# Substitutions in a minibinder against a Flavobacterium histidine phosphatase family protein

Target sequence: MRKLYLLRHAKSSYEDGLPDFERRLAPRGIADIKALSPHLFRILPDDLTMYCSLAKRTQQTLQYYLDYADMKWTNVNYKNSLYTFNGRDLEKVIRSFNDDGNDALVVGHNEALTEFVQKFDSNFTEHLPTSGFLELELDKDSWAEFTKVKVTLKLFPKDIR

Starting binder sequence: MIEIVKKIMKILKIIIEELKEIIKELEEEGSEEAEELEERVISILEITMYQYGKYKELYKKLQ

Co-folded model of the target and the binder:
Amino acid sequence: MRKLYLLRHAKSSYEDGLPDFERRLAPRGIADIKALSPHLFRILPDDLTMYCSLAKRTQQTLQYYLDYADMKWTNVNYKNSLYTFNGRDLEKVIRSFNDDGNDALVVGHNEALTEFVQKFDSNFTEHLPTSGFLELELDKDSWAEFTKVKVTLKLFPKDIR
Amino acid sequence: MIEIVKKIMKILKIIIEELKEIIKELEEEGSEEAEELEERVISILEITMYQYGKYKELYKKLQ
Repeated sequence: MRKLYLLRHAKSSYEDGLPDFERRLAPRGIADIKALSPHLFRILPDDLTMYCSLAKRTQQTLQYYLDYADMKWTNVNYKNSLYTFNGRDLEKVIRSFNDDGNDALVVGHNEALTEFVQKFDSNFTEHLPTSGFLELELDKDSWAEFTKVKVTLKLFPKDIR
Repeated sequence: MIEIVKKIMKILKIIIEELKEIIKELEEEGSEEAEELEERVISILEITMYQYGKYKELYKKLQ
């Protein structure tokens, strides 16, 4: 069964006057992703294709994990199309992924992430928080053709604090 | 048309500042309920800041 991992970027700063695209992680967000990283390391498979929004905060979030995991050769696909707040747009991007046989991680934004999960898993009614992580199991091995997902693991910062 | 876009940007800026203040108040409250509401307000703030940026781009084009 194909797995999709979703990570919402960590909490960001709003005090620096930067455009939204350039906003950076806040200290609390950095602490959260650092605390989360050992757990993600145990959960994420070795054969993983990583996709990340080009927004600064999503890149920073992923970089803290990669630093923890000592991953220097990770094949991260940075995509401006993942800089979206709309679940329909996110779905289109996910359906465009190459069928390379790997599971995928998407580091992105709300409400796109929450809308996507709620659309495809009728049992999921929660709001994905910053630094929130989900493991999804797809009903197909094709990125283009899945019709349902199932949340099989949920890991939020409040669960670790 | 320029003046309408300027009005929209002014309104969005006010909303952004009010949402930041609400987030501060929720962080000071500190309850589990306040934390859950804060995450939803953060989502609204982020979308609003994104839209403000889009109207700022439009304003530049109309000059």

All structures described here were computed rather than measured, as was every gain, loss or lack of change in binding.

## E35R, E38S and E39Y

Predicted binding to the target, given E35R, E38S and E39Y, dropped sharply. These helix 2 glutamates had formed salt bridges with target R161, K11 and R8, respectively, and E39 had also lain against target P129 and hydrogen-bonded to T130. The mutant could not be placed reliably. Removing so much negative charge opposite basic residues probably hurt, though no single substitution could be blamed.

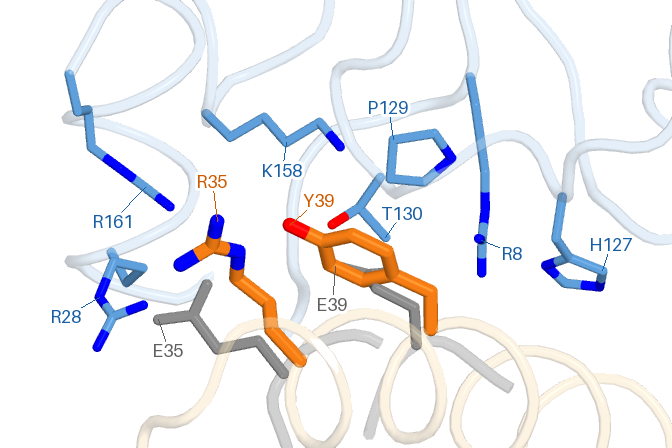
E39Y and E35R with target R8, P129, T130 and R161, showing old side chains in gray, new ones in orange and target residues in blue. Throughout, dashed lines are the polar contacts of just the one model drawn; the text goes by what most predictions agree on, which may be fewer bonds.

## S43L

The S43L mutant was predicted to bind far less tightly than the working design, still the starting sequence. In helix 2, S43 had hydrogen-bonded to target R8, E111 and H127. Leucine's side chain can make none of those bonds and was probably too bulky for this polar spot. No dependable complex emerged.

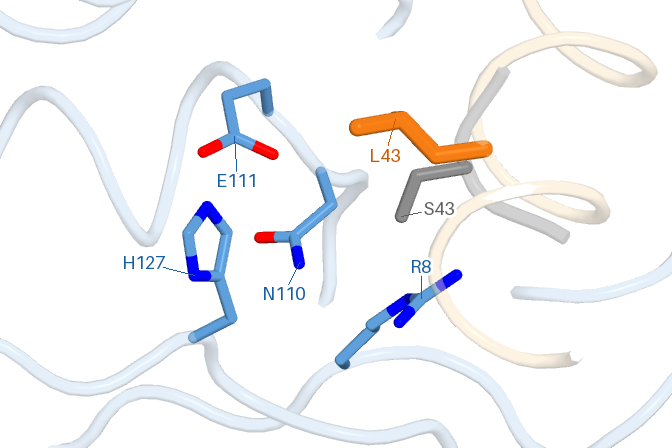
S43L with target R8, N110, E111 and H127.

## K20M and E35I

Swapping in K20M and E35I left a weaker predicted binder. In helix 1, methionine rested against target Y14 as the lysine had, but lacked its hydrogen bond to the Y14 backbone. In helix 2, isoleucine gave up the salt bridge to target R161 and found no lasting partner. Either lost polar interaction could have accounted for the decline.

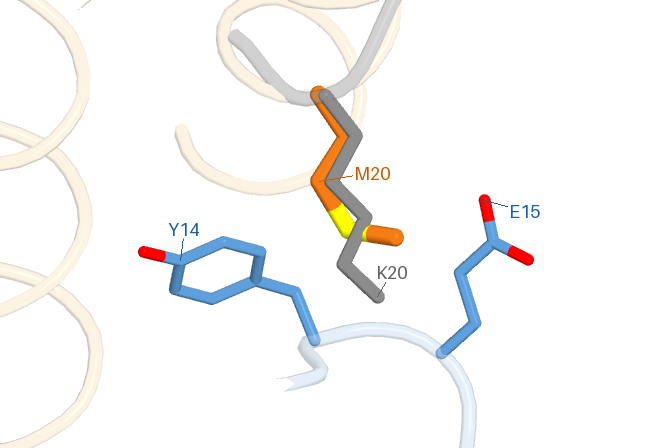
K20M with target Y14 and E15.

## K20R and Y50E

With K20R and Y50E, computed binding fell steeply, and the binder's position became uncertain. Arginine preserved the charge of K20 beside target Y14. Glutamate was the more drastic change, replacing the helix 2 ring that had leaned on target Y83 and F85 with a charged group. That made Y50E the likelier cause, although it was not tested alone.

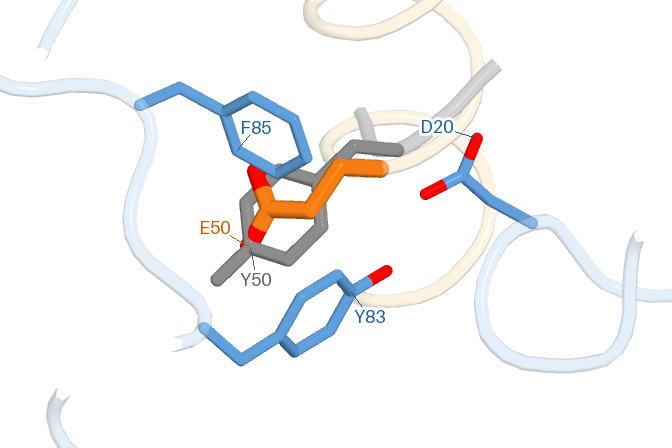
Y50E with target D20, Y83 and F85.

## E38Y

The E38Y complex was modelled as less tight than that of the working design. Tyrosine still lay against target K11 but could not form the salt bridge. Binder I42 gained contact with target Y14, while binder K20 lost its packing there and binder E36 lost its salt bridge to target K158. The ring was apparently a poor trade for the charge.

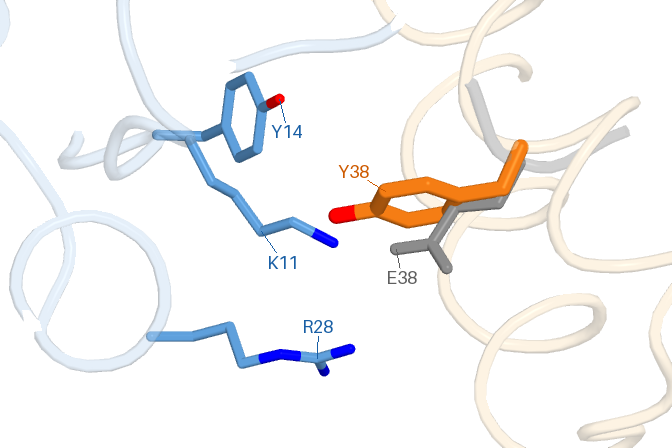
E38Y with target K11, Y14 and R28.

## E32K and E39R

Introducing E32K and E39R made the binder much weaker in the prediction, with no trustworthy placement. In helix 2, E32 had only grazed target K158, whereas E39 had been held by target R8, P129 and T130. Both substitutions reversed a charge near a basic residue, and repulsion between the new arginine and R8 was a plausible cause.

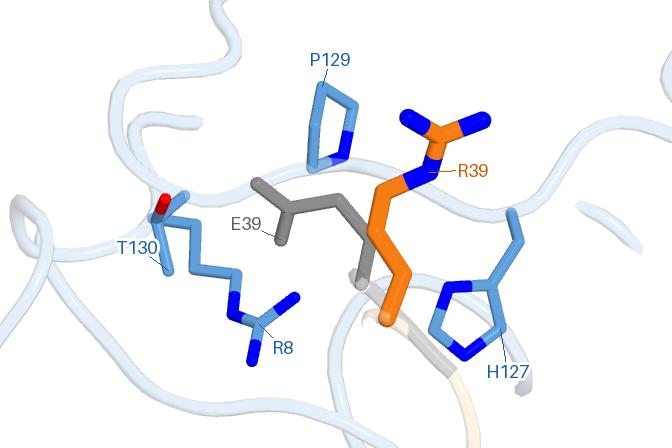
E39R with target R8, H127, P129 and T130.

## K20M, E35Q and Y50L

Expected binding, given K20M, E35Q and Y50L, dropped a long way, and no convincing complex was found. The substitutions removed the amine that reached the backbone of target Y14, the charge paired with R161 and the ring against Y83 and F85. The earlier K20M and E35I mutant had fared less badly, suggesting that leucine was an inadequate stand-in for Y50.

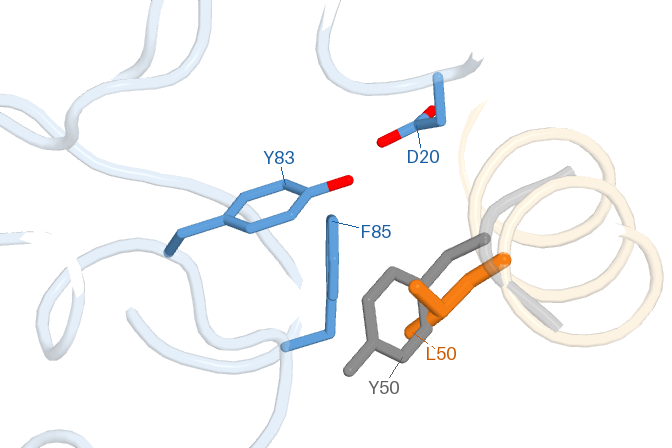
Y50L with target D20, Y83 and F85.

## E46V

The E46V mutant was computed to bind much less tightly than the working design. From helix 2, E46 had formed salt bridges with target R8 and R23 and a hydrogen bond with H9. Valine offered this basic cluster neither charge nor an acceptor, which probably explained why this substitution alone left the binder without a well-defined position.

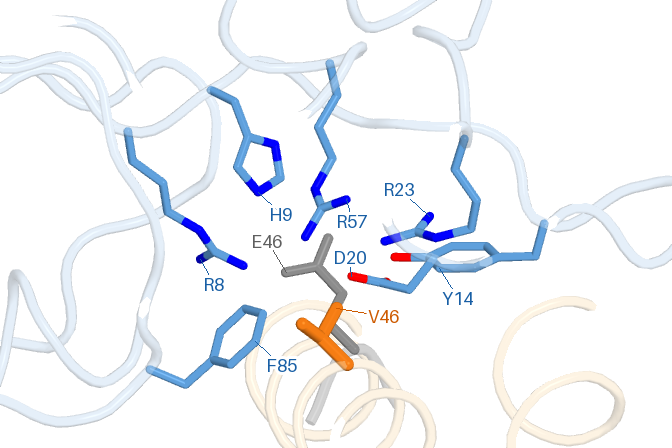
E46V with target R8, H9, R23 and R57.

## I42V

Swapping in I42V gave a weaker binder in the model. This helix 2 isoleucine had brushed target R8, K11, Y14 and T130, and valine, a carbon shorter, reached only R8 and Y14. Such light contacts explained little, though the longer side chain may have filled the space better.

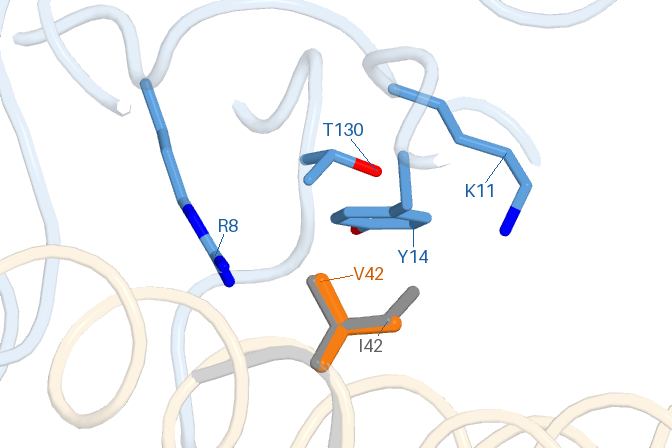
I42V with target R8, K11, Y14 and T130.

## S43D and Q51K

Predicted binding rose with S43D and Q51K, and this mutant became the working design. Aspartate turned the serine's hydrogen bond with target R8 into a salt bridge and kept a hydrogen bond to H127, although it sat close to the like charge of target E111. Binder I23 also came to rest on target Y14. Position 51, in helix 2, had no consistent target contact before or after. The new salt bridge was therefore the likelier source of the gain, but the substitutions were not separated.

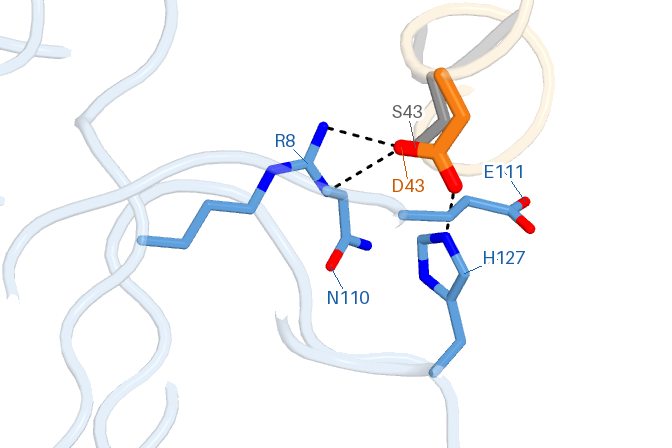
S43D with target R8, N110, E111 and H127.

## E32R and Y50G

The mutant carrying E32R and Y50G was predicted to bind far less tightly than the new working design. Position 32 remained in glancing contact with target K158. Glycine lost target Y83 and scarcely reached F85, and binder I47 shifted from F85 to target E111. A new hydrogen bond from binder D43 to target N110 apparently did not make up for the uncovered aromatic patch. Glycine may also have loosened the helix.

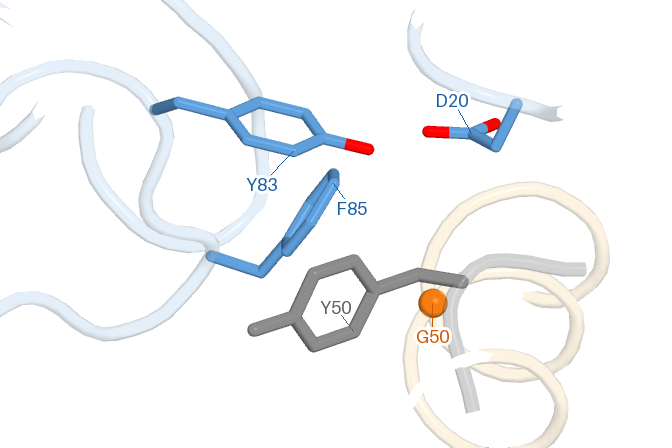
Y50G with target D20, Y83 and F85.

## K20S, L45Y and E46Q

Introducing K20S, L45Y and E46Q left a much weaker predicted binder that could not be positioned with confidence. K20 and the helix 2 residue L45 had both lain against target Y14. E46 by now paired with target R57 as well as R8 and R23. Glutamine can hydrogen-bond but cannot form salt bridges, so the result was consistent with a need for charge there, although the changes around Y14 could also have contributed.

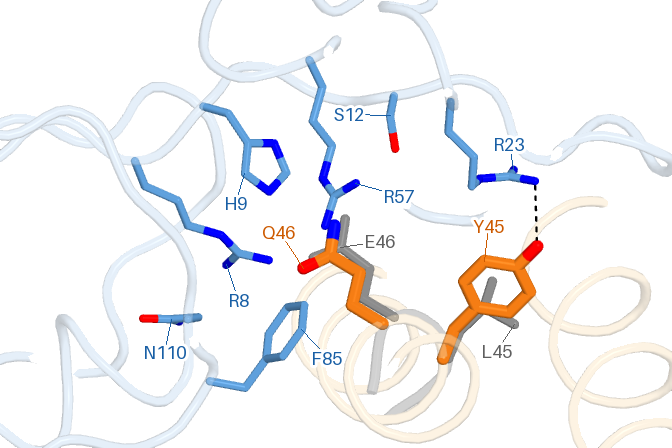
E46Q and L45Y with target R8, H9, R23 and R57.

## K20I, I47F and Y50T

Modelled binding, given K20I, I47F and Y50T, fell markedly. I20 stayed against target Y14 without the backbone hydrogen bond. In helix 2, F47 lost the isoleucine's contact with target F85, while T50 reached F85 but not Y83. Binder E46 also lost its salt bridge to target R8, and binder D43 its packing against target H127. A poorer fit at the aromatic patch may thus have disturbed the neighbouring polar contacts.

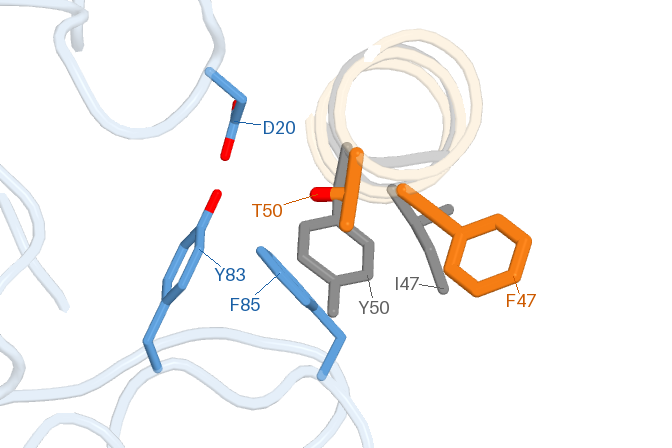
Y50T and I47F with target D20, Y83 and F85.

## E38D, I47L and Y50G

The complex with E38D, I47L and Y50G was predicted to be far looser than that of the working design, and its geometry was unreliable. E38D shortened the acid facing target K11, I47L reshaped the side chain on F85, and Y50G removed the ring on Y83 and F85. Y50G had already featured in a large loss, so little could be concluded about the two conservative substitutions.

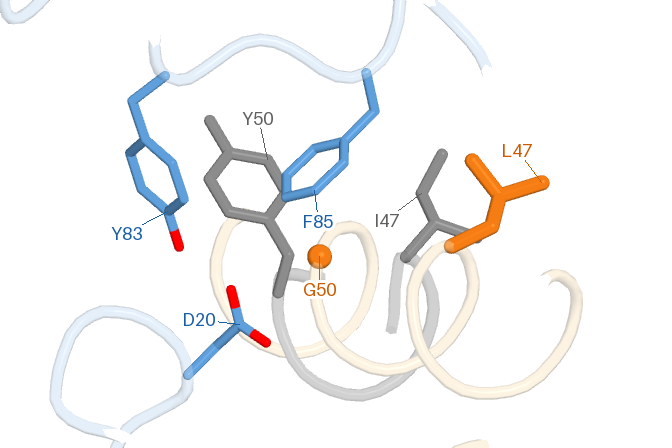
Y50G and I47L with target D20, Y83 and F85.

## E32Q, E36D and I44K

Swapping in E32Q, E36D and I44K produced a stronger predicted binder, and all three were carried forward. In helix 2, I44 had made no lasting target contact, but lysine formed a salt bridge with target E111. This may also have eased the repulsion between E111 and binder D43, though I44K was not tested alone. Q32 skimmed target K158 as before, D36 made only light contact with K158 in place of a salt bridge, and binder I23 left target Y14.

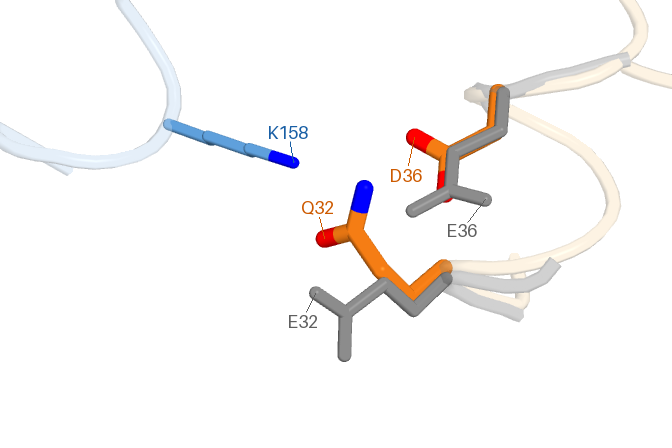
E36D and E32Q with target K158.

## L45W

With L45W, computed binding dropped substantially. Tryptophan kept the leucine's contact with target Y14 and extended to R23, and binder I23 returned to Y14. However, binder M49 lost its contact with target R23, and binder K20 lost its hydrogen bond to the Y14 backbone. The large indole appeared to crowd its neighbours out of useful positions.

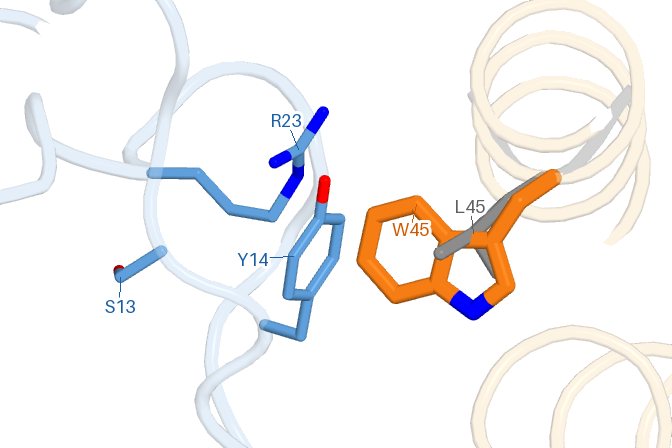
L45W with target S13, Y14 and R23.

## G53D

The G53D mutant was predicted to bind more tightly than the working design and replaced it. The glycine, in helix 2, had made no sustained contact. Aspartate lay against target P19 and hydrogen-bonded to the backbone of target D20. Exposed backbone amides near the start of a helix suit a short carboxylate, which may explain why an acid was favored even beside another aspartate.

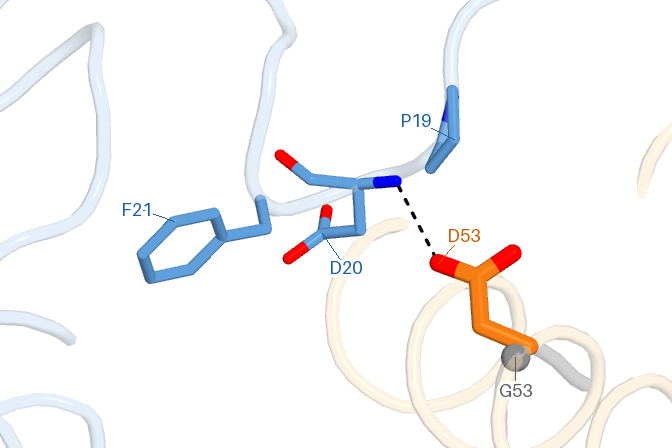
G53D with target P19, D20 and F21.

## D43Y and K44G

Introducing D43Y and K44G left a far weaker binder by prediction, with no credible placement. D43 had fitted among target N110, E111 and H127 while pairing with R8, and K44 had paired with E111. Both salt bridges were removed at once. Tyrosine was probably too large for position 43, as leucine had seemed to be, and glycine may have destabilized the helix.

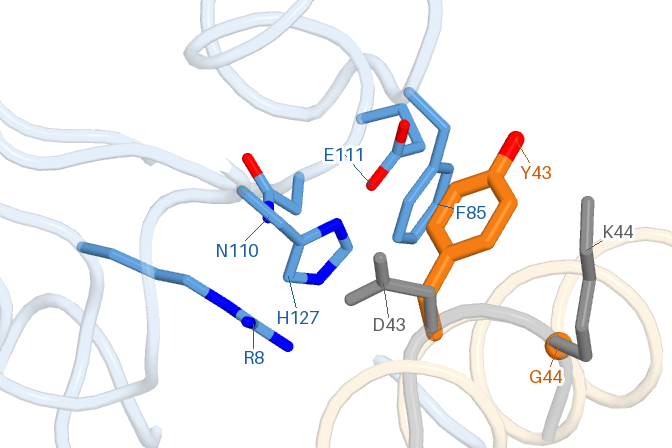
D43Y and K44G with target R8, N110, E111 and H127.

## The resulting design

The best design was the G53D mutant, which also carried E32Q, E36D, S43D, I44K and Q51K.

Final binder sequence: MIEIVKKIMKILKIIIEELKEIIKELEEEGSQEAEDLEERVIDKLEITMYKYDKYKELYKKLQ

Its predicted binding was far better than that of the starting sequence, and its interface was modelled with confidence. In this complex, binder D36 did form a salt bridge with target K158. Binder K20 and I23 both rested on target Y14, with K20 no longer bonded to its backbone.

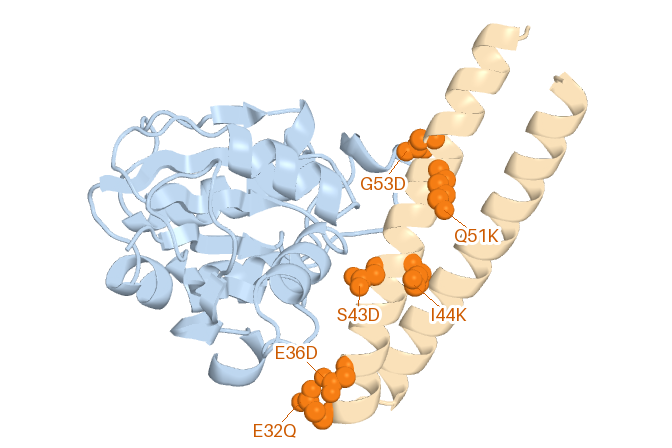
The whole final complex, with the target in pale blue, the binder in pale orange and side chains that differ from the start as orange spheres.

## What the predictions favor

The predictions favored an acidic face on binder helix 2, centred on target R8. E46 met R8, R23, R57 and H9, E39 met R8 and T130, and a small polar residue at 43, aspartate in the best design, met R8 and H127. Further out, binder E38, E35 and D36 paired with target K11, R161 and K158. Lysine at 44 complemented target E111, and aspartate at 53 added a bond to the backbone of target D20.

Nonpolar contacts flanked these charges. Binder I47 and Y50 covered target F85, with Y50 also reaching Y83, while binder K20, I23 and L45 surrounded target Y14. Every mutant that replaced Y50 or E39 fared much worse, although each carried other substitutions too.

Single substitutions argued most directly against valine at 46, leucine at 43 and tryptophan at 45, and less strongly against tyrosine at 38 and valine at 42. Overall, the predictions favored keeping the central acids and Y50, avoiding extra bulk at established contacts, and adding complementary charges at underused positions such as 44 and 53.